The target is an Lrp/AsnC family transcriptional regulator from Alphaproteobacteria.

Target sequence: MSSGNSREKRSLDRTDRSILALLQQDARLTNKEIARLVNLSPTPCLRRIGLLEEAGYVSRYKAVLDPAKLGFSIFAFLSLKRSRESSQADVARRIMEIPEVLSCHVVSGEFDLMAEVVARDMDDYARITLDHIAKMPGIYDLRSTFSIKALKVDGLLPIAREAGDAQG

Starting minibinder: MELEMEIENEKKKVSAKAEPNPEKKTVELELEKIENENGKRKKFRFEIPPGPDAKESVREIVRKFLRALQ

Folding the sequences together gives this model.
Amino acid sequence: MSSGNSREKRSLDRTDRSILALLQQDARLTNKEIARLVNLSPTPCLRRIGLLEEAGYVSRYKAVLDPAKLGFSIFAFLSLKRSRESSQADVARRIMEIPEVLSCHVVSGEFDLMAEVVARDMDDYARITLDHIAKMPGIYDLRSTFSIKALKVDGLLPIAREAGDAQG
Amino acid sequence: MELEMEIENEKKKVSAKAEPNPEKKTVELELEKIENENGKRKKFRFEIPPGPDAKESVREIVRKFLRALQ
């Protein structure tokens, strides 16, 4: 098994970029539909999709759900500081195990971790933060800010149409 | 909207302070616990949206804070 940068990686051509854009917009498009939109027959289209998946350009597929319609009235940004004697890996692992934590990042700046958290209401949010996170060994500072209105979420990656196939 | 309290016994000092911050358009709630024996400190801040529910949110968080750190 090779290590380091893969020497088998291909640069993305225009067709690859179009396929990725279509998958981002609607991953339920069939292979036949994608093939038609990128001017390929179904067999080479399926092969290209498989190669993009194998190379890791598509990390996973999931449905994007509306938290409010599912009863999550709270969306919060949680910043945490950990003590120097604690293990960042252990603290992060404990945070990542909490189902209501939707994302968790090691961040630069004043805090060590930043997470996105959903909750049904403020009482539920207080349970998650004060009954669980605040009791963790090594957590000593916690800051919550709350999303009042979501203006743009789950944005799509901008995919350039022509990079790498300008060679002519 | 303002709240300030402090409780201290032989083992710990617990405080809660809430005040509006008009510039940030938040109610800033700060909770702190200091263990007297070892001086360890935990600090929790909630920047709560202002509005009719803010007072109740402060109450719910403070109540749970006091219970969680017994």
């Amino acid at each position: 098994m090779s290590s380091g940068n893969s020497r088998e990686k291909r640069s993305l051509d225009r067709t690859d970029r179009s396929i990725l854009a279509l998958l981002q917009q609607d991953a339920r498009l069939t292979n036949k539909e994608i093939a038609r939109l990128v001017n390929l027959s179904p067999t080479p289209c399926l092969r290209r999709i498989g190669l993009l998946e194998e190379a890791g350009y598509v990390s996973r597929y999931k449905a994007v759900l509306d938290p409010a319609k599912l009863g999550f009235s709270i969306f919060a940004f949680l910043s945490l500081k950990r003590s120097r004697e604690s293990s960042q890996a252990d603290v992060a692992r404990r945070i990542m195990e909490i189902p209501e934590v939707l994302s968790c990042h090691v961040v630069s700046g004043e805090f060590d971790l930043m997470a996105e958290v959903v909750a049904r209401d403020m009482d539920d949010y207080a349970r998650i933060t004060l009954d669980h996170i605040a009791k963790m060994p090594g957590i000593y500072d916690l800051r919550s800010t709350f999303s009042i209105k979501a203006l743009k979420v789950d944005g799509l990656l901008p995919i350039a149409r022509e990079a790498g196939d300008a060679q002519g | 909207m303002e709240l300030e309290m402090e409780i201290e016994n032989e083992k710990k000092k617990v405080s809660a302070k809430a005040e509006p911050n008009p510039e940030k358009k938040t109610v800033e709630l700060e909770l702190e616990k200091i263990e007297n024996e070892n001086g360890k400190r935990k600090k929790f801040r909630f920047e709560i949206p202002p509005g009719p529910d803010a007072k109740e949110s402060v109450r719910e968080i403070v109540r749970k804070f006091l219970r969680a750190l017994q």

Every structure and binding outcome here is a prediction from a modeled interface, and none was measured.

Swapping in P49N and A68E together was predicted to leave the binder far weaker. In the parent, here the starting design, Pro49 sat in a loop against the target's Phe146 and Ile148, while Ala68 on the binder's helix grazed the target's Leu130, Asp131 and Lys135. The mutant could not be placed reliably on the target. Losing a nonpolar contact or putting an acid near Asp131 could each have hurt, but the pair doesn't tell us which.

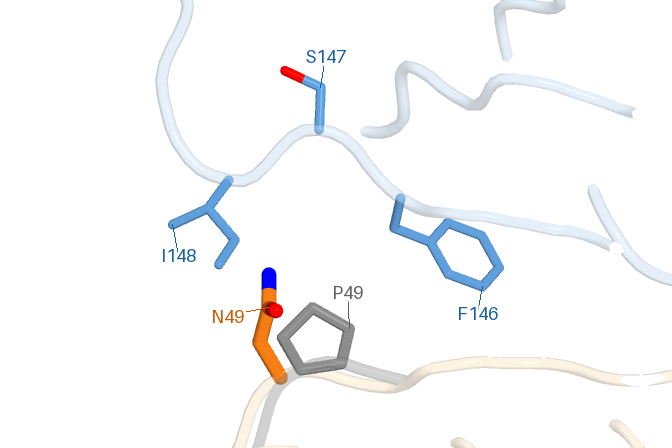
P49N near the target's Phe146 and Ile148, with the old side chain gray, the new one orange and target residues blue. Throughout, dashed lines are the polar contacts of just the one model drawn; the discussion ignores those that don't recur across predictions.

The predicted affinity conferred by F46W trailed that of the parent. Phe46 lay on the binder strand that pairs with the target, resting against the target's Tyr125, Leu130, Ser144 and Phe146. Tryptophan reached the same residues, so its larger ring may simply have fitted less comfortably. The binder's Glu60 also ended up near the target's Asp123, a possible source of repulsion.

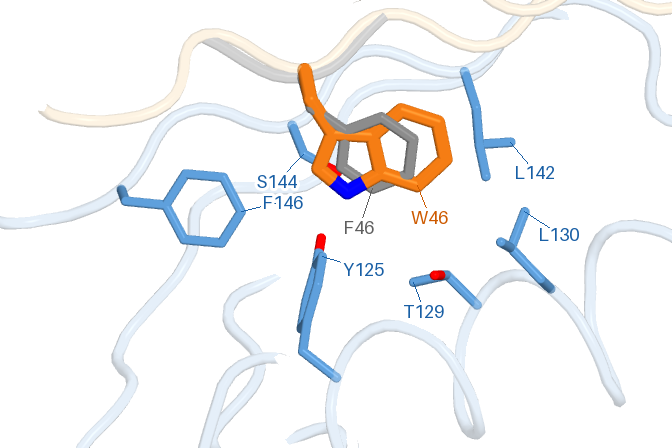
F46W among the target's Tyr125, Leu130, Ser144 and Phe146.

With E47F introduced, predicted affinity held steady. Glu47, on the same strand, touched the target's Thr145 and hydrogen-bonded to its Ser144, backbone to backbone. Phenylalanine kept both and leaned on the target's Arg143, while the binder's Lys64 lost touch with the target's Asp131. Backbone pairing doesn't need a particular side chain, which probably explains the tolerance.

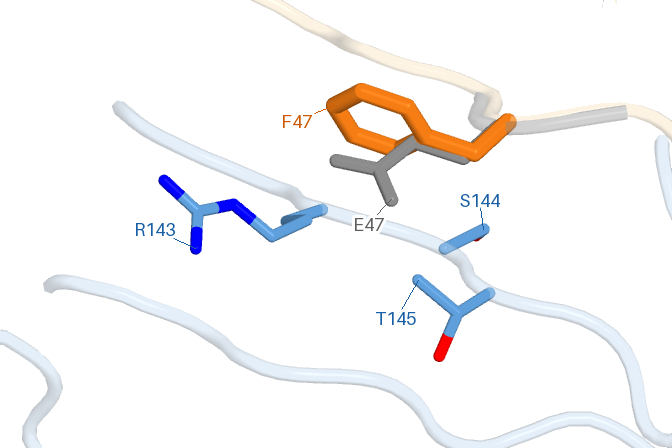
E47F beside the target's Arg143, Ser144 and Thr145.

Swapping in K64T gave a stronger predicted binder, and this mutant became the parent. Lys64 had stretched from the binder's helix across the target's Asp123, Ala126, Arg127 and Asp131, forming a salt bridge with Asp123. Threonine gave up that bridge and settled against the target's Ala126 and Leu130. Further along, the binder's Ala68 and Leu69 met the target's Asp131 and Lys135, respectively. My reading is that a short side chain seated the helix better on this nonpolar patch, even though the binder's Arg45 now lay near the like-charged target Lys81.

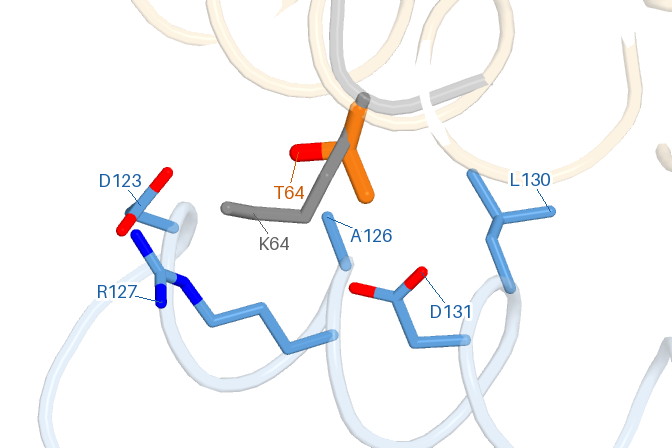
K64T with the target's Asp123, Ala126, Arg127, Leu130 and Asp131.

The modeled affinity with E60R roughly equaled the parent's. Glu60, on the helix, had only brushed the target's Met122, Asp123 and Ala126. Arginine lay against Asp123 and formed a salt bridge with it. That looks attractive, but exposed charge pairs often gain little over contact with water, and the swap wasn't kept.

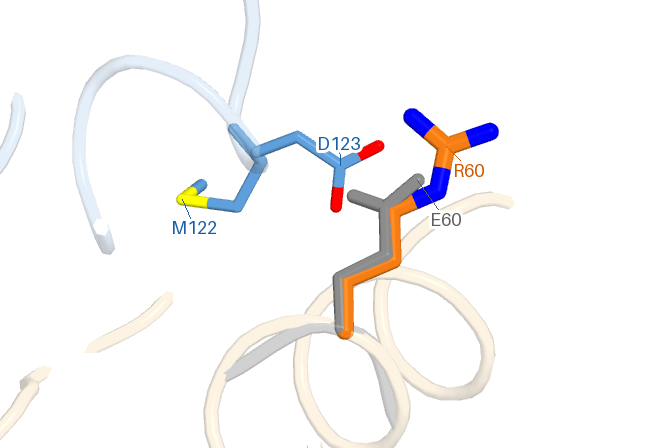
E60R near the target's Met122 and Asp123.

With E47D and E60I introduced together, predicted affinity rose, and both swaps were carried forward. On the strand, Asp47 kept the backbone bond to the target's Ser144 and the salt bridge to its Arg143 that Glu47 made in this parent, but lost the Thr145 contact. The binder's Arg45 also drew near Arg143. On the helix, Ile60 replaced a loosely engaged acid and pressed against the target's Met122 and Asp123. Covering the methionine is a plausible source of the gain, though neither swap was tested alone.

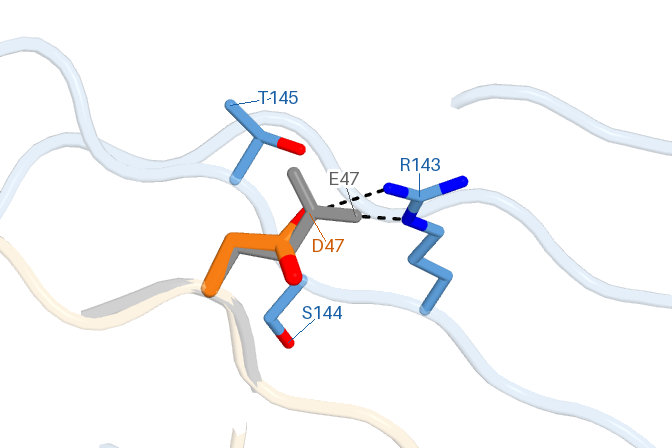
E47D beside the target's Arg143, Ser144 and Thr145.

Swapping in A68W left the binder about as strong by prediction, so the parent stayed. Ala68, near the helix's end, had touched the target's Asp131. Tryptophan lay against the target's Ala134 and Lys135 instead, and the binder's Lys42 added a hydrogen bond to the target's Ile139 backbone. There seemed to be room for bulk here, but no reward for it.

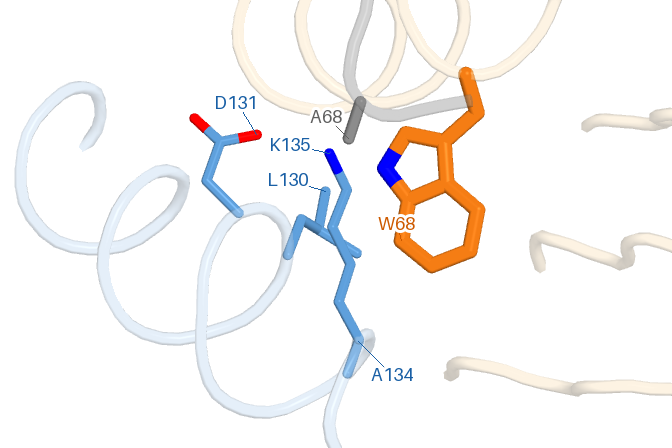
A68W with the target's Asp131, Ala134 and Lys135.

The predicted affinity of the R45H and F46H mutant fell short of the parent's. At 45, histidine kept the strand's backbone bonds to the target's Leu142 and Ser144. It lost the arginine's salt bridge to the target's Asp141, but also its unfavorable closeness to Lys81 and Arg143. At 46, the smaller, more polar ring still reached the target's Ser144 and Phe146 but let go of Tyr125, Leu130 and Leu142. I suspect that lost hydrophobic packing, though the swap at 45 may share the blame.

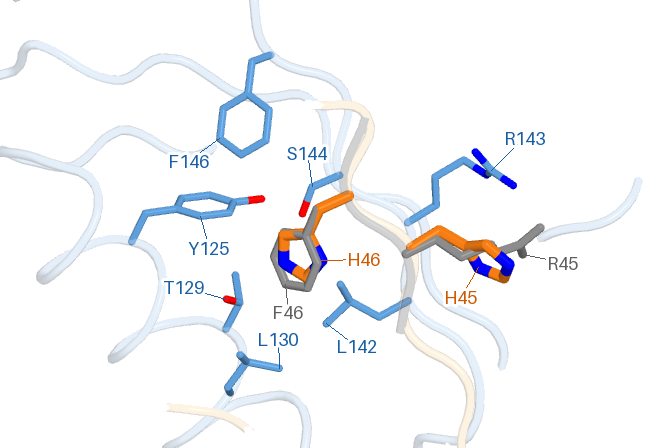
F46H and R45H with the target's Tyr125, Leu130, Leu142, Arg143, Ser144 and Phe146.

With I48M and I61M in place, modeled affinity was essentially unchanged. On the strand, Ile48 had hardly reached the target's Phe146, whereas Met48 met both it and Met122. On the helix, Met61 extended the isoleucine's Met122 contact to the target's Ala126 and Leu130. Meanwhile the binder's Phe46 traded the target's Phe146 for Thr129, so the flexible methionines may have mostly rearranged the packing. Neither was kept.

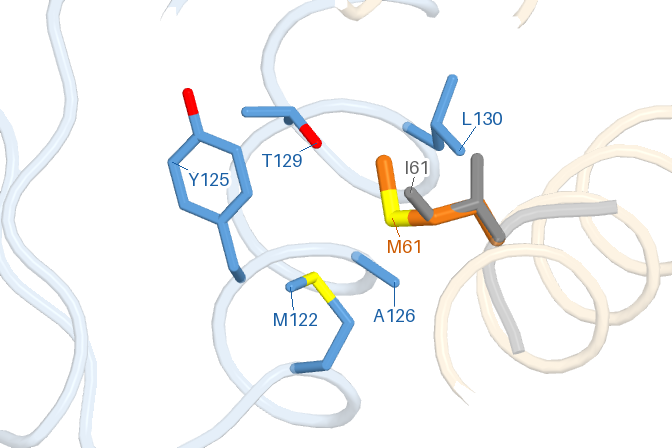
I61M among the target's Met122, Ala126 and Leu130.

Swapping in L31I and A68V gave an equally good predicted binder, leaving the parent in place. Leu31, on another binder strand, had skimmed the target's Leu130, while isoleucine made no lasting contact. Val68 added the target's Leu130 and Lys135 to the alanine's Asp131 contact, and the binder's Leu69 also reached Leu130. However, the binder's Arg67 lost its salt bridge to Asp131. These changes either canceled or mattered little.

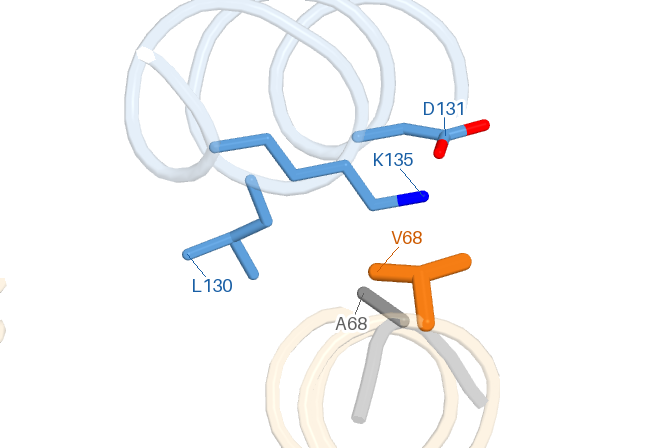
A68V with the target's Leu130, Asp131 and Lys135.

The affinity computed for A68G matched the parent's. Without the alanine's methyl group, this helix position left the target's Asp131 and only grazed its Lys135, and the binder's Arg67 again lost its salt bridge. Since even glycine was tolerated, position 68 probably contributed little.

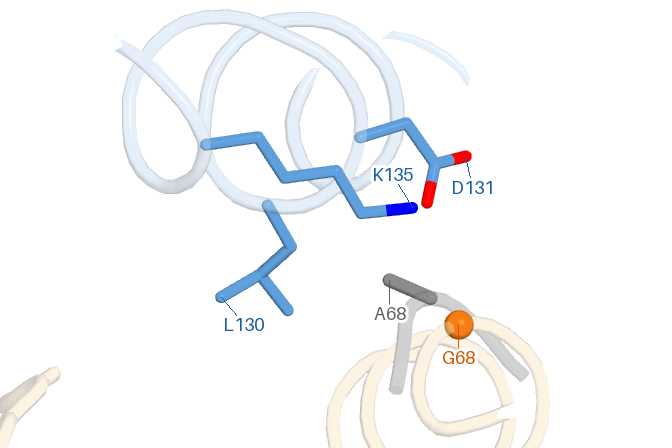
A68G near the target's Leu130, Asp131 and Lys135.

With F46M and A68M introduced, predicted affinity fell. Met46 kept the target's Tyr125, Leu130, Ser144 and Phe146 but lost Leu142, while Met68 shifted from the target's Asp131 to Leu130 and Lys135. Given how forgiving 68 had been, the likelier cause was replacing the flat, rigid ring at 46 with a flexible chain, although that swap wasn't isolated.

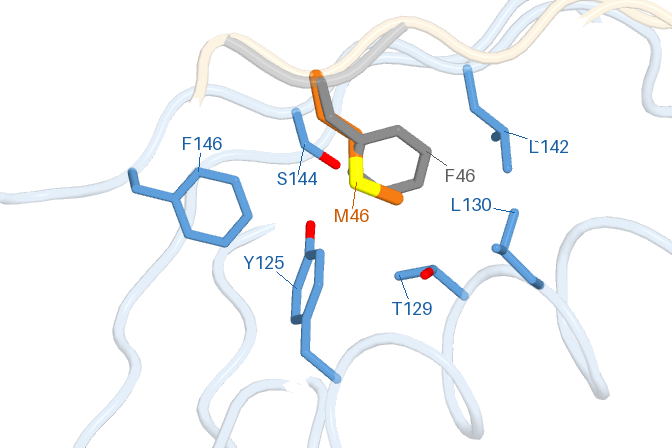
F46M among the target's Tyr125, Leu130, Leu142, Ser144 and Phe146.

Swapping in K42I produced a weaker predicted binder. Lys42, early in the pairing strand, had rested on the target's Tyr140 and hydrogen-bonded to the backbone of its Ala134. Isoleucine touched the target's Ala134, Ile139, Tyr140 and Leu142, but its side chain cannot donate a hydrogen bond. The extra packing apparently didn't cover that loss, even with the binder's Asp47 newly bonded to the target's Thr145 and its Phe65 against the target's Leu130.

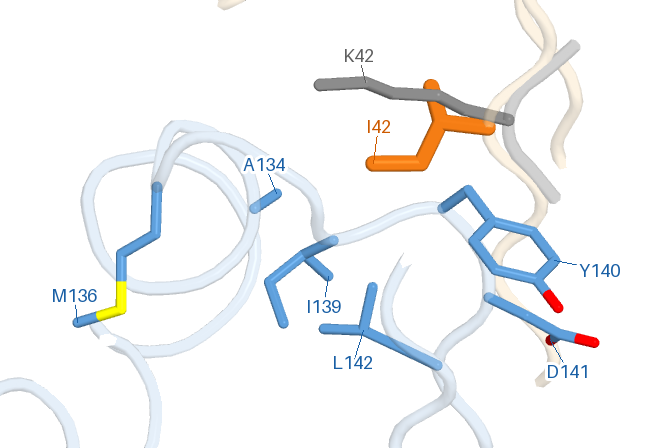
K42I with the target's Ala134, Ile139, Tyr140 and Leu142.

The predicted affinity conferred by K42L was below the parent's. Leucine held on to the target's Tyr140 alone, and the bond to Ala134 was gone. With two differently shaped hydrophobic residues both losing ground, the missing polar tip looked like the common cause.

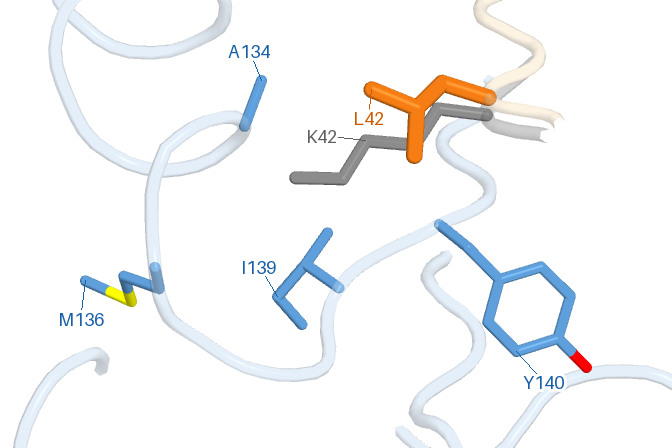
K42L near the target's Ala134 and Tyr140.

With R63H introduced, modeled affinity stayed level. Arg63 had reached from the helix to form a salt bridge with the target's Asp123, while the shorter histidine made no consistent contact. That bridge was evidently dispensable, and the parent was retained.

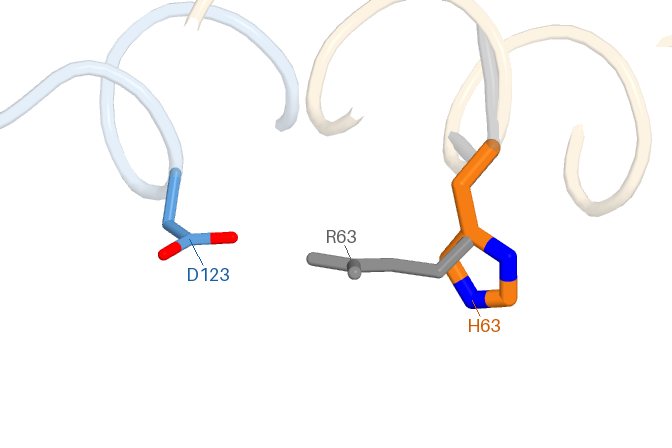
R63H near the target's Asp123.

Swapping in R67Y left predicted binding about where it was, and the swap wasn't kept. Arg67, a helical turn further on, had paired with the target's Asp131, and tyrosine found no stable partner. This fit the earlier mutants that lost the same bridge at no apparent cost.

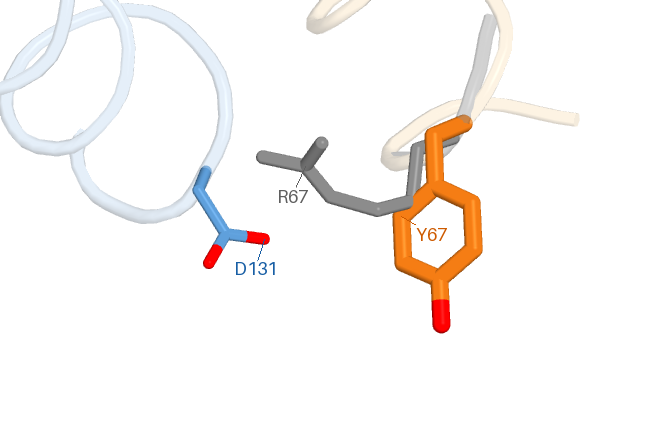
R67Y near the target's Asp131.

The predicted affinity with A68T was on a par with the parent's. Like the similarly shaped valine, threonine added the target's Leu130 and Lys135 to the Asp131 contact, while the binder's Arg67 lost its bridge. A hydroxyl here seemed to make no difference, and alanine stayed.

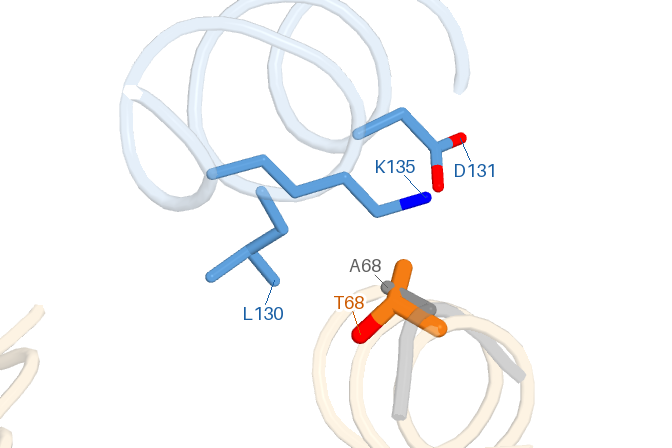
A68T with the target's Leu130, Asp131 and Lys135.

With K42Q introduced, predicted affinity held steady. Glutamine preserved the lysine's contact with the target's Tyr140 and its hydrogen bond to the Ala134 backbone, and bonded to the target's Ile139 backbone too. Lysine stayed, but set beside isoleucine and leucine, this suggests that position 42 needed a hydrogen-bond donor more than a positive charge.

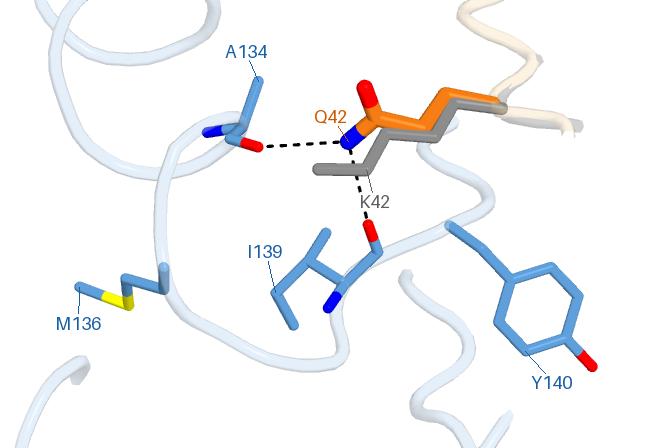
K42Q with the target's Ala134, Ile139 and Tyr140.

Swapping in L31Q and R63L was predicted to weaken binding greatly, and no trustworthy complex emerged. In the parent, Leu31 had only skimmed the target's Leu130, and Arg63's bridge to the target's Asp123 had already looked expendable, so those contacts don't explain the drop. A polar residue at 31 might have disturbed the binder's own core, but the two swaps weren't separated.

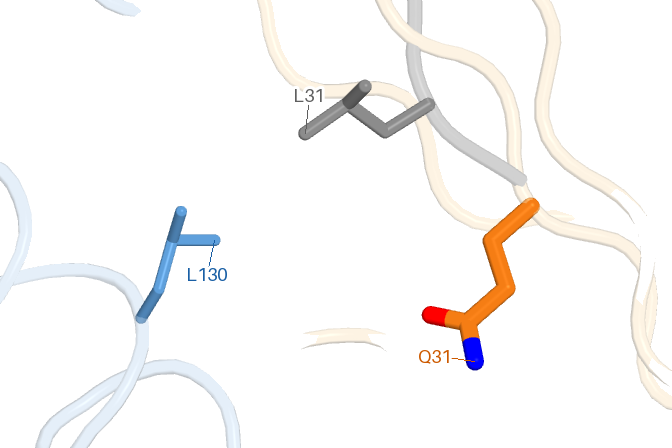
L31Q near the target's Leu130, with the mutant laid onto the parent's pose.

The best design overall carried K64T, E47D and E60I, and was predicted to bind far better than the start, with a confidently modeled interface.

Final sequence: MELEMEIENEKKKVSAKAEPNPEKKTVELELEKIENENGKRKKFRFDIPPGPDAKESVRIIVRTFLRALQ

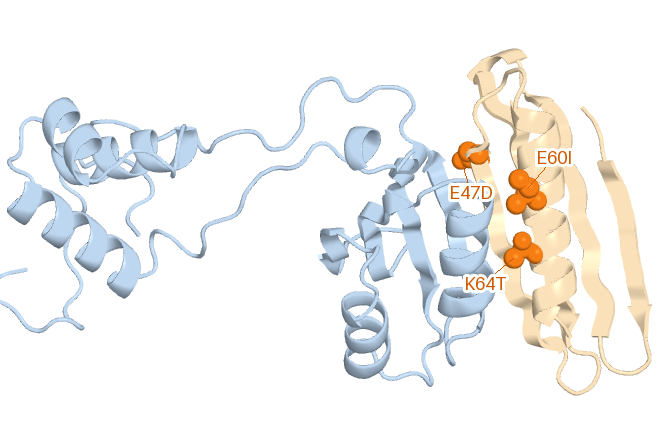
The final complex, with the target pale blue, the binder pale orange and side chains that differ from the start as orange spheres.

For this target, the predictions favor a binder strand, here residues 43 to 47, paired backbone to backbone with the target's Tyr140, Leu142 and Ser144. From that strand, the binder's Phe44 and Phe46 cover the hydrophobic surface around the target's Leu130 and Leu142, and the following Pro49 meets the target's Phe146 and Ile148. Phenylalanine looks best at 46, since every mutant that replaced it lost predicted affinity. Position 42 favors a donor such as lysine or glutamine that can reach the target's Ala134 backbone, so avoid isoleucine and leucine there.

On the binder's helix, the predictions favor compact threonine over lysine at 64, against the target's Ala126 and Leu130, and probably nonpolar residues at 60 and 61, over its Met122. Salt bridges from the helix to the target's Asp123 and Asp131 appear to add little, and 68 accepts uncharged residues from glycine to tryptophan. Avoid combining P49N with A68E or L31Q with R63L, since each pair cost the design a credible predicted complex.